# Sequence changes in a nanobody against a head-tail adaptor protein

The target is a head-tail adaptor protein from Pirellulaceae; the sequence shown may be only one of its domains. The binder is a nanobody, a single-domain antibody fragment. Structures and binding outcomes alike are computed here, not measured, so whether any candidate really binds is unknown.

Target sequence: MLGVVPMTPAGEFNKRVTYSQLTGVDNHNKKTYSTVGTYWAKVTSSAGGEKPDKHGTQATRVYVVRIRNNGIEPKAEGQLLYKNKTLHIASVFDVDEEGVEWELSCTEVV

Starting design: QVQLQESGGGLVQAGGSLRLSCAASGSIGYIRVMGWYRQAPGKQREFVAISVGEILKYAGSVKGRFTISRDNAKNTVYLQMNSLEPEDTAVYYCNVIYAMEEYWGQGTQVTVSA

Backbone model:
């Protein structure tokens, strides 16, 4: 048994994401964010998109994103901007606990 | 490599219930992204439910009737399907993202008779 999550080869960080940190809630109970920076990333998305149904449409595509640890610590409840899509960060994982790269599991925000 | 094994499909009358299971195996650790998709004959595969860690998302057509859950110790995801309708008839596929790769099970047939 050795469930090891392999590190991402350097050449595979070829996408751009912009990380924004949750800063609070405004007077209308909307979450507010402050942009922290833009990073090279590897991005994997779930297959298929949501199709319209009789109850309306909801975005359900999931993105898993790897970025290098560059001294910035991304946090759950923050957001990534990727190809004009806003992604909610559901979890943050230090890959192999080595402090080298982060894995972010994200859901698309509609 | 991750191998996925679905089970729990079958034939059921409308209004009935089924519980699907999908066990992930291989030299793997904790899997954060696990979910269910389905494909009816002649249609494209569609999203049903997904677990992203503790966050659960459902397709509108199944919300309130289906419940996704997971057993992290066994790397197993479940789909409890209640109040089944003939429109739920499909092959149900387990889906996992692990180590930046997407994996699919073989699928399990669910047939809901009127």
């Amino acid at each position: 048994m050795l469930g090891v999550v392999p590190m991402t080869p350097a050449g595979e960080f070829n996408k751009r994401v912009t990380y924004s940190q949750l800063t609070g809630v405004d007077n209308h109970n909307k979450k507010t964010y402050s942009t922290v920076g833009t990073y090279w990333a590897k991005v994997t998305s779930s297959a298929g998109g949501e199709k319209p149904d009789k109850h309306g449409t909801q975005a359900t595509r999931v993105y898993v994103v790897r970025i290098r640890n560059n001294g910035i610590e991304p946090k759950a409840e923050g957001q990534l901007l990727y190809k004009n899509k806003t992604l909610h960060i559901a979890s943050v994982f230090d890959v192999d606990e080595e402090g080298v790269e982060w894995e972010l599991s994200c859901t698309e925000v509609v | 490599q991750v191998q996925l094994q679905e089970s729990g499909g079958g034939l059921v009358q409308a209004g009935g219930s089924l519980r699907l299971s999908c066990a992930a195996s291989g030299s793997i650790g904790y899997i954060r992204v696990m979910g269910w998709y389905r494909q009816a004959p002649g249609k494209q595969r569609e999203f049903v439910a997904i677990s992203v860690g503790e966050i659960l998302k459902y397709a509108g057509s199944v919300k309130g009737r289906f419940t996704i859950s997971r057993d992290n110790a066994k790397n197993t995801v479940y789909l409890q399907m209640n109040s089944l309708e003939p429109e739920d008839t499909a092959v149900y596929y387990c889906n996992v993202i692990y180590a930046m790769e997407e994996y699919w099970g073989q699928g399990t047939q669910v047939t809901v008779s009127a």

Residues are numbered sequentially along each chain, not by an antibody scheme.

## The site

The nanobody is modelled against a surface built mostly from target strands, with the target's N-terminal loop at one edge. In the third binding loop (CDR3), Met100 lies against Lys42, Val43, Val64, Val65 and Arg66, and its backbone hydrogen-bonds to Thr44. Nearby, Ile97 packs against Thr44, Ser46 and Val64, while Tyr98 and Ala99 meet the loop residues Val5 and Pro6. In CDR2, Ile50 and Val52 cover Val62, and Val52 extends to Ser105 and Thr107. In CDR1, Arg32 rests on Phe93. Framework residue Tyr37 hydrogen-bonds to the backbone of Ala47.

Each candidate below is compared with the incumbent, the best design so far. The starting design is the first incumbent.

## 1. Ser27Pro with Met100Leu

The first candidate carries two mutations. Ser27, in CDR1, only grazes target Gly3. Met100, in CDR3, has the broad packing and the backbone hydrogen bond to Thr44 described above.

Grafting Ser27Pro and Met100Leu onto the incumbent is predicted to loosen its grip on the target, and the starting design stays in place. Neither new residue is placed with confidence, so the contacts do not explain the result. Leucine is nonpolar like methionine, so loss of nonpolar character is unlikely to be the cause, and the pair cannot be separated.

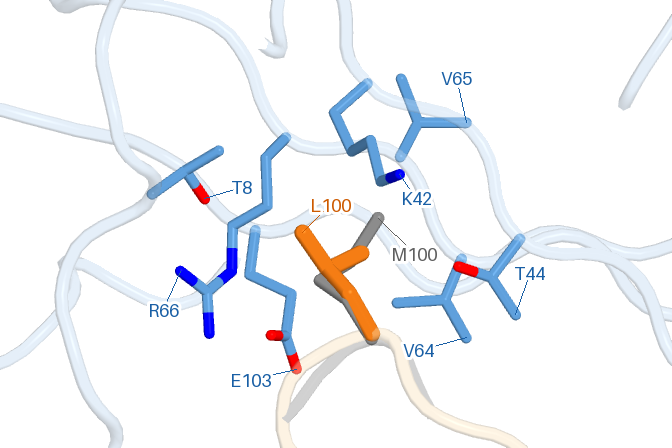
Close-up of Met100Leu, with the old side chain in gray, the new one in orange and target residues in blue, including Lys42, Thr44, Val64 and Arg66. Throughout, dashed lines are the polar contacts of just the one model drawn; only those that persist from model to model count as bonds in the text.

## 2. Tyr58Ile

Tyr58 sits in CDR2 at the rim of the interface, where it makes only slight contact with the target's Gln58. The mutation replaces a large aromatic side chain with a smaller, wholly nonpolar one.

The Tyr58Ile variant's engagement with the target likely remains steady, and the incumbent is retained. Ile58 has no lasting contact with the target. The probable reason is that the tyrosine contributes little here, so little is lost with it.

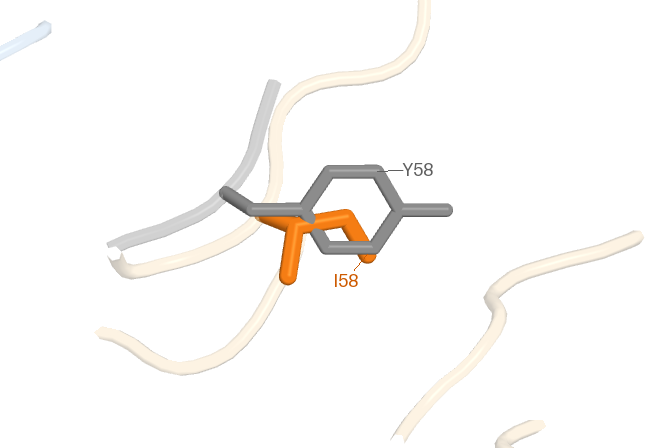
Close-up of Tyr58Ile, with no target residue close enough to be drawn.

## 3. Glu102Gln

Glu102, in CDR3, packs against target Ser46, and its side chain hydrogen-bonds to the backbone of Ala47. The mutation removes the negative charge but keeps a polar side chain of similar size.

Relative to the incumbent, Glu102Gln is predicted to make the interaction neither stronger nor weaker, so the incumbent does not change. Gln102 still packs against Ser46 and now hydrogen-bonds to the backbone of Ser45. The likely reading is that polarity matters more than charge at this position.

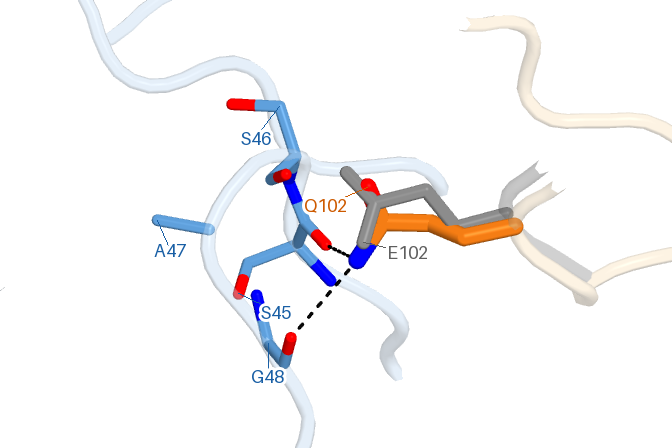
Close-up of Glu102Gln beside target residues Ser45, Ser46, Ala47 and Gly48.

## 4. Ala99Tyr

Ala99 is a small CDR3 residue packed against Pro6 in the target's N-terminal loop. The mutation puts a bulky aromatic side chain in its place.

Basically, Ala99Tyr is predicted to push binding sharply downward, and the incumbent stands. The model gives Tyr99 no reliable position, so no particular clash can be named. The size of the new side chain is the most plausible cause.

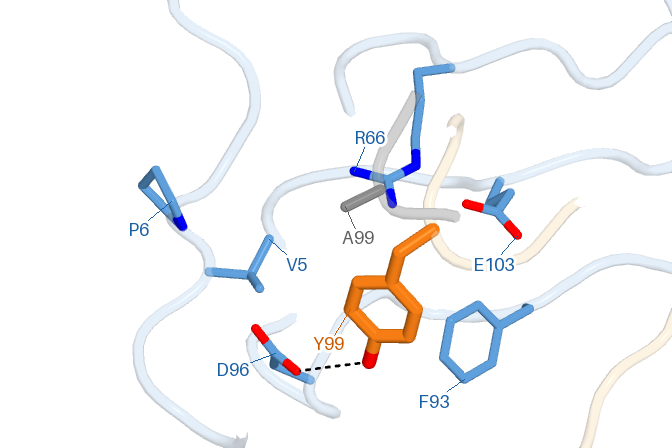
Close-up of Ala99Tyr, with target residues Val5, Pro6, Arg66 and Phe93 among those drawn.

## 5. Ile97Ala

Ile97, in CDR3, packs against target residues Thr44, Ser46 and Val64. The mutation trims this branched nonpolar side chain to a single methyl group.

As a variant of the incumbent, Ile97Ala is predicted to be a far weaker binder of the target, and it is not carried forward. The placement of Ala97 is too uncertain to read contacts from. Alanine offers much less nonpolar surface, which probably accounts for at least part of the drop.

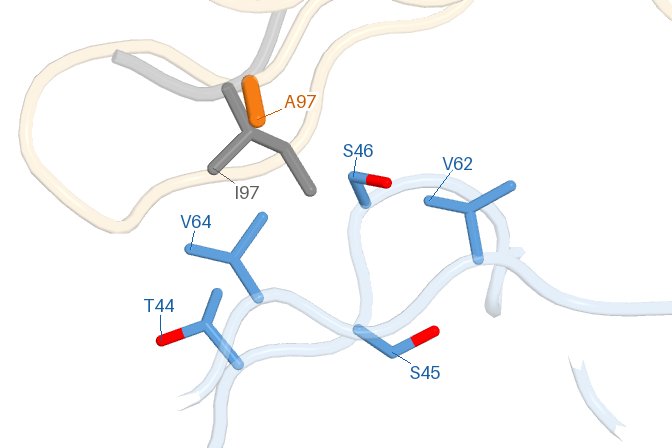
Close-up of Ile97Ala beside target residues Thr44, Ser45, Ser46, Val62 and Val64.

## 6. Gly53Ala

Gly53 lies in CDR2 and has no stable contact with the target. The mutation adds one methyl group.

Predicted affinity class for Gly53Ala: improved. This candidate becomes the new incumbent. Ala53 lightly touches target Ala90 and Ser91. Elsewhere, Tyr37 now packs against Gly48, while the packing of Ala99 on Pro6 weakens. The gain may come from the small nonpolar group added near Ala90, although the direct contact is slight.

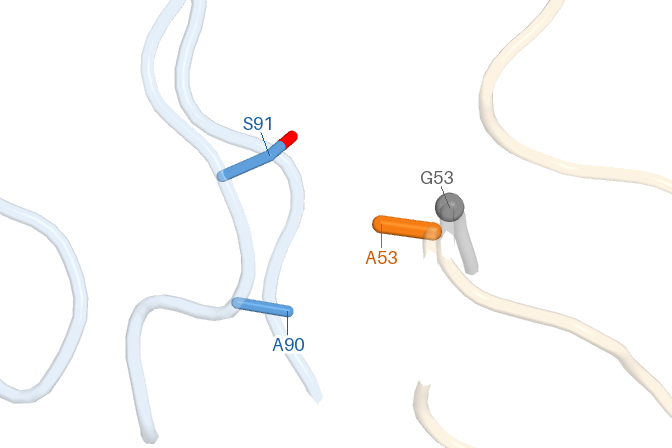
Close-up of Gly53Ala beside target residues Ala90 and Ser91.

## 7. Ala99Ser

In the new incumbent, Ala99 makes only light contact with target residues Val5, Pro6, Arg66 and Glu103. The mutation adds a hydroxyl group and leaves the side chain small.

Grafting Ala99Ser onto the incumbent is predicted to leave its grip on the target unchanged, and the incumbent is kept. Ser99 still brushes Pro6, Arg66 and Glu103. Its small size probably lets it fit where the alanine did.

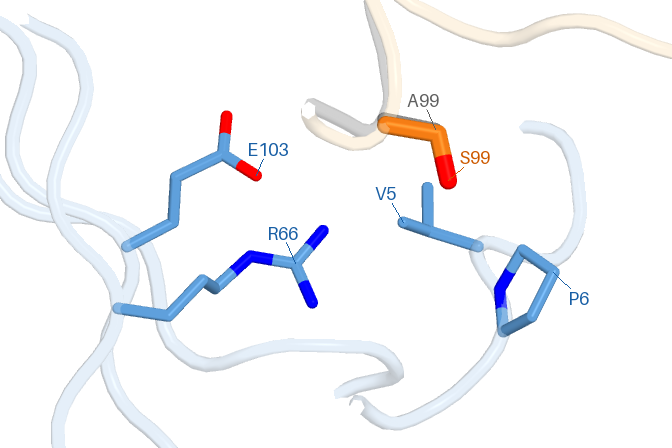
Close-up of Ala99Ser beside target residues Val5, Pro6, Arg66 and Glu103.

## 8. Tyr30Ser with Met100Lys

Two mutations come together. Tyr30, in CDR1, lightly touches target Met1. Met100 keeps its packing across Lys42, Val43, Val64, Val65 and Arg66, along with its backbone hydrogen bond to Thr44.

The Tyr30Ser and Met100Lys variant's engagement with the target likely fades, and by a large margin; the incumbent remains. Neither new residue has a dependable modelled position. Lysine would bring a positive charge close to target Lys42 and Arg66, a likely source of repulsion, but a contribution from Tyr30Ser cannot be excluded.

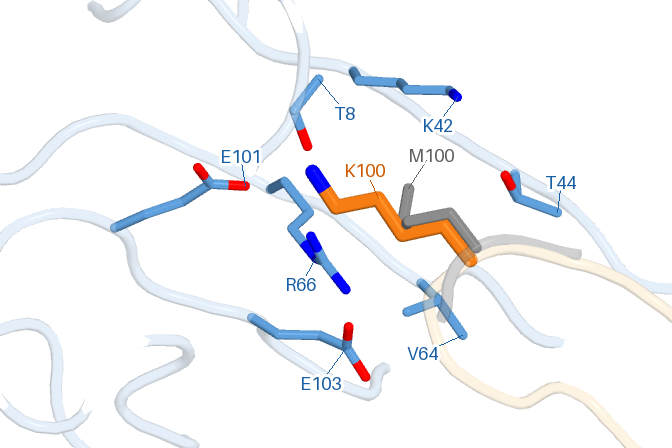
Close-up of Met100Lys, laid onto the earlier design's pose, with target residues Lys42, Thr44, Val64 and Arg66 among those drawn.

## 9. Val52Leu

Val52, in CDR2, packs against target residues Val62, Ser105 and Thr107. The mutation makes this nonpolar side chain slightly larger.

Relative to the incumbent, Val52Leu is predicted to make the interaction with the target weaker, so the incumbent holds. Leu52 keeps its packing on Val62 but loses Ser105 and Thr107. Val33 also loses its packing on Val62, while Ala99 regains Pro6. The extra size probably suits this spot less well than valine's compact shape.

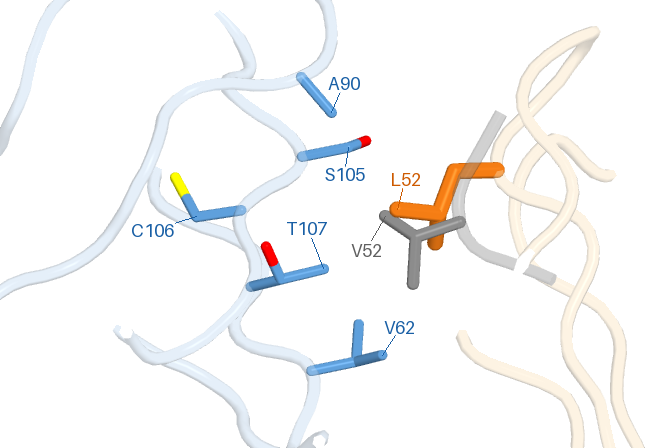
Close-up of Val52Leu beside target residues Val62, Ala90, Ser105, Cys106 and Thr107.

## 10. Ser27Asn with Ile28Asn

Both mutations fall in CDR1, near the target's N-terminus. Ser27 grazes Leu2 and Gly3, and Ile28 grazes Met1 and Gly3.

Basically, Ser27Asn with Ile28Asn is predicted to push binding nowhere, and the incumbent stays as it is. Neither asparagine keeps a stable contact with the target. The replaced contacts were already slight, which probably explains why losing them costs so little.

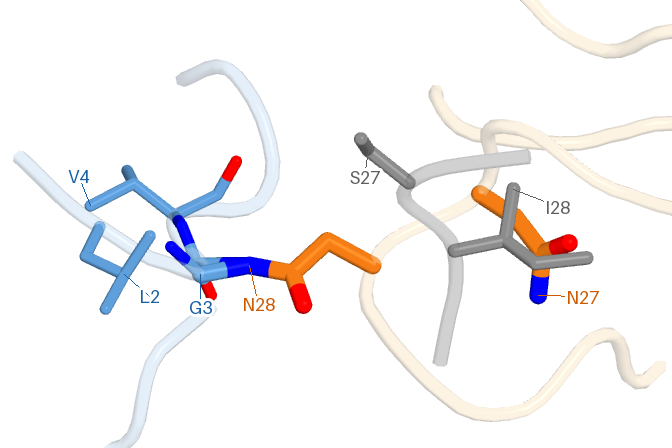
Close-up of Ser27Asn and Ile28Asn beside target residues Leu2, Gly3 and Val4.

## 11. Gly29Asp with Ile97Phe

Gly29, in CDR1, lightly touches target Met1. Ile97, in CDR3, packs against Ser46 and Val64 in the incumbent. The mutations introduce a negative charge at the first position and a larger aromatic ring at the second.

As a variant of the incumbent, Gly29Asp with Ile97Phe is predicted to be a weaker binder of the target, and it is set aside. Asp29 skims Gly3 and Phe93. Phe97 packs against Thr44, Ser45, Ser46 and Val64, and Ala53 now packs against Ala90. These broader contacts do not explain the decline, and the two mutations are not tested apart.

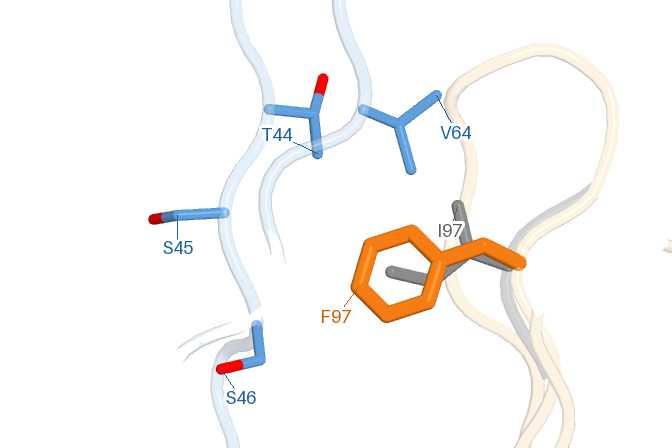
Close-up of Ile97Phe beside target residues Thr44, Ser45, Ser46 and Val64.

## 12. Arg32Lys

Arg32, in CDR1, packs against the aromatic ring of target Phe93. The mutation preserves the positive charge but changes the group that carries it.

Predicted affinity class for Arg32Lys: compromised. The incumbent is unchanged. Lys32 makes only passing contact with Ser91, Phe93 and Ser105, even as Ala99 regains its packing on Pro6. Charge alone apparently does not replace the lost packing on Phe93.

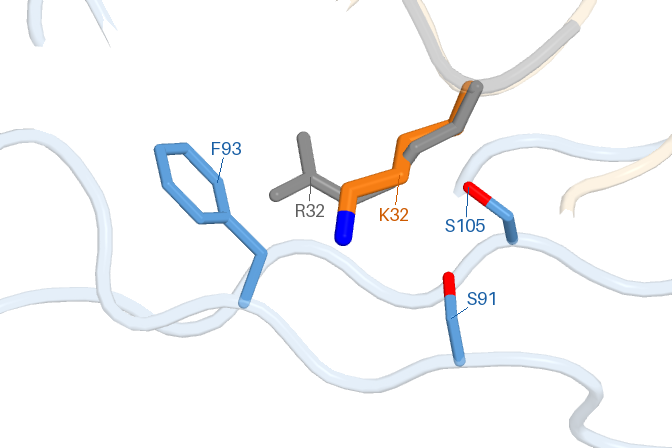
Close-up of Arg32Lys beside target residues Ser91, Phe93 and Ser105.

## 13. Ile97Pro

The mutation returns to Ile97, which packs against target Ser46 and Val64. Proline is also nonpolar, but its side chain closes into a ring with the backbone.

Grafting Ile97Pro onto the incumbent is predicted to loosen its grip on the target severely, and the incumbent persists. Pro97 cannot be placed reliably. Its compact, rigid ring probably cannot stand in for isoleucine's flexible nonpolar side chain.

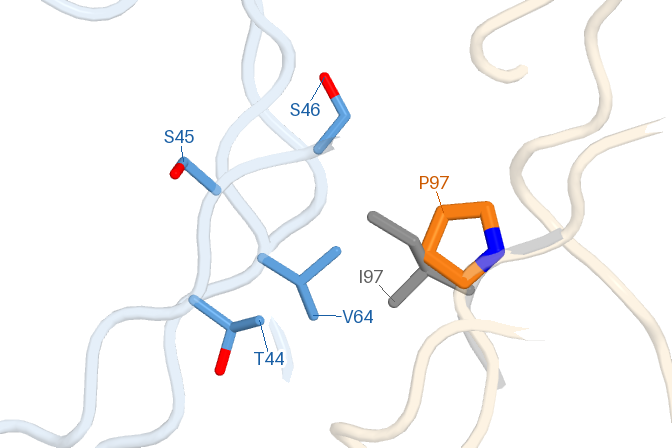
Close-up of Ile97Pro beside target residues Thr44, Ser45, Ser46 and Val64.

## 14. Tyr30Val with Asn95Lys

Tyr30, in CDR1, brushes target Met1, while Asn95, in CDR3, has no stable contact with the target. The mutations place a smaller nonpolar side chain at position 30 and a longer, positively charged one at position 95.

The Tyr30Val and Asn95Lys variant's engagement with the target likely intensifies, and this candidate becomes the incumbent. Val30 has no steady contact, but Lys95 hydrogen-bonds to Ser46. Tyr37 now hydrogen-bonds to Ser46 and to the backbone of Ala47, and Phe47 packs against Ala47. In exchange, packing is lost between Val33 and Val62, Tyr37 and Gly48, and Ile97 and Ser46. Lysine's polar reach toward Ser46 may help, but the pair is not separated.

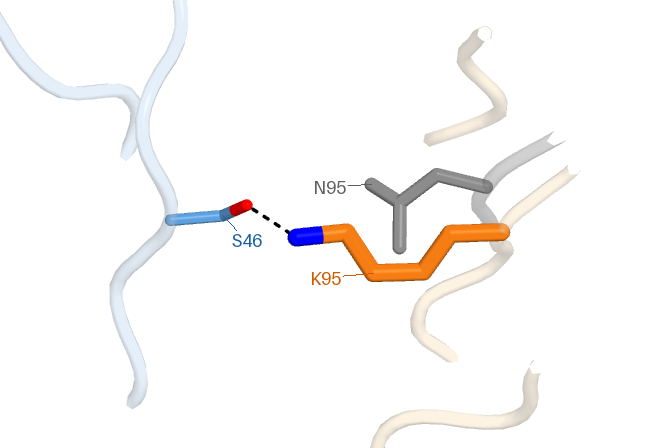
Close-up of Asn95Lys beside target residue Ser46.

## 15. Tyr98Asp with Met100Leu

Both mutations are in CDR3. Tyr98 packs against target Val5, and Met100 retains its wide packing and its backbone hydrogen bond to Thr44.

Relative to the incumbent, Tyr98Asp with Met100Leu is predicted to make the interaction with the target much weaker, and the incumbent remains in force. Neither new side chain has a trustworthy position. Replacing an aromatic ring with a negative charge beside nonpolar Val5 is probably unfavorable, but the share due to Met100Leu is unknown.

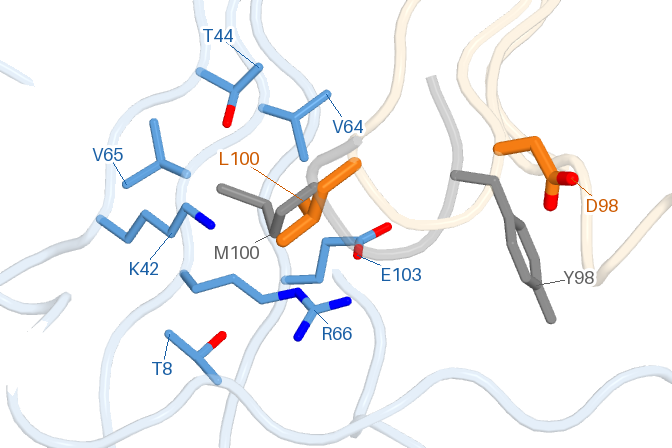
Close-up of Tyr98Asp and Met100Leu, with target residues Lys42, Thr44, Val64 and Arg66 among those drawn.

## 16. Arg32Thr with Lys57Leu

Arg32 again packs against target Phe93, and Lys57, in CDR2, packs against Thr107. The mutations replace two positively charged side chains with a small polar one and a nonpolar one.

Basically, Arg32Thr with Lys57Leu is predicted to push binding upward, and this candidate becomes the incumbent. Thr32 hydrogen-bonds to Ser105, Leu57 packs against Gly49 and Thr107, and Val30 now packs against Phe93. Val30 may thus make up for the packing lost with Arg32, though neither mutation can be credited alone.

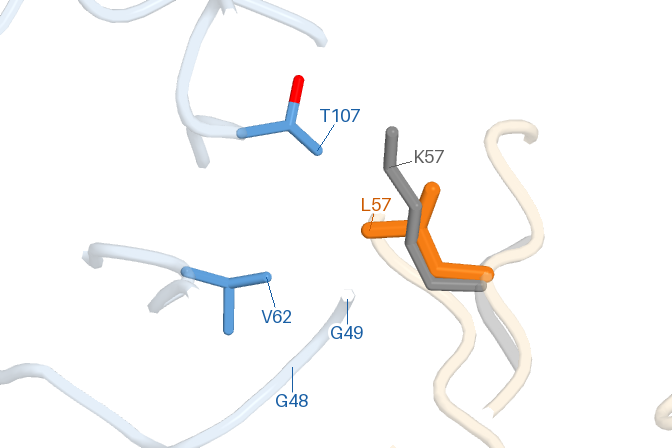
Close-up of Lys57Leu beside target residues Gly48, Gly49, Val62 and Thr107.

## The final design

The last incumbent is the best design overall, predicted to bind far better than the starting design. It combines Gly53Ala, Tyr30Val, Asn95Lys, Arg32Thr and Lys57Leu, and its modelled interface is confident.

Final design: QVQLQESGGGLVQAGGSLRLSCAASGSIGVITVMGWYRQAPGKQREFVAISVAEILLYAGSVKGRFTISRDNAKNTVYLQMNSLEPEDTAVYYCKVIYAMEEYWGQGTQVTVSA

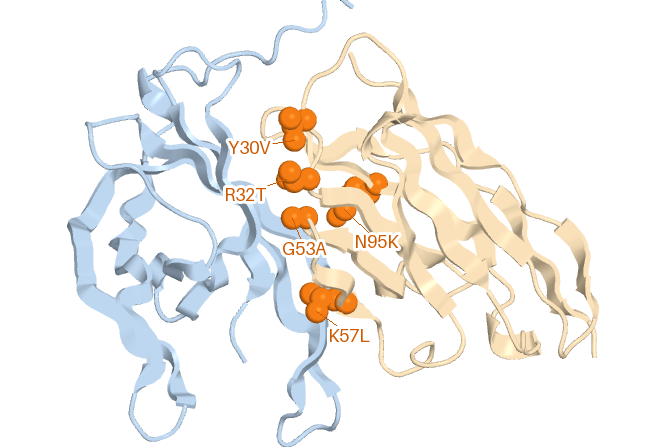
The whole final complex, with the target in pale blue, the binder in pale orange and the side chains that differ from the start as orange spheres.

## What this target wants from a binder

The predictions favor a nonpolar core with polar contacts around it. At position 97, isoleucine is the best choice tried: alanine and proline each cost a great deal alone, and phenylalanine did worse alongside Gly29Asp. Position 100 favors methionine, since every candidate replacing it declined, though always with a second mutation present. Position 52 favors valine over leucine.

Position 99 needs a small side chain: serine is tolerated, tyrosine is not. Alanine is favored at position 53. Position 102 accepts glutamate or glutamine.

Lysine at 95 and leucine at 57 look favorable, but each arrived with a partner. At position 32, lysine is worse than arginine, whereas threonine works alongside Leu57 and with Val30 covering Phe93. Positions 28 and 58 appear tolerant, as does 27 toward asparagine.

The predictions advise against bulk at 99, lost nonpolar surface at 97 and, more tentatively, a positive charge at 100 or a negative one at 98.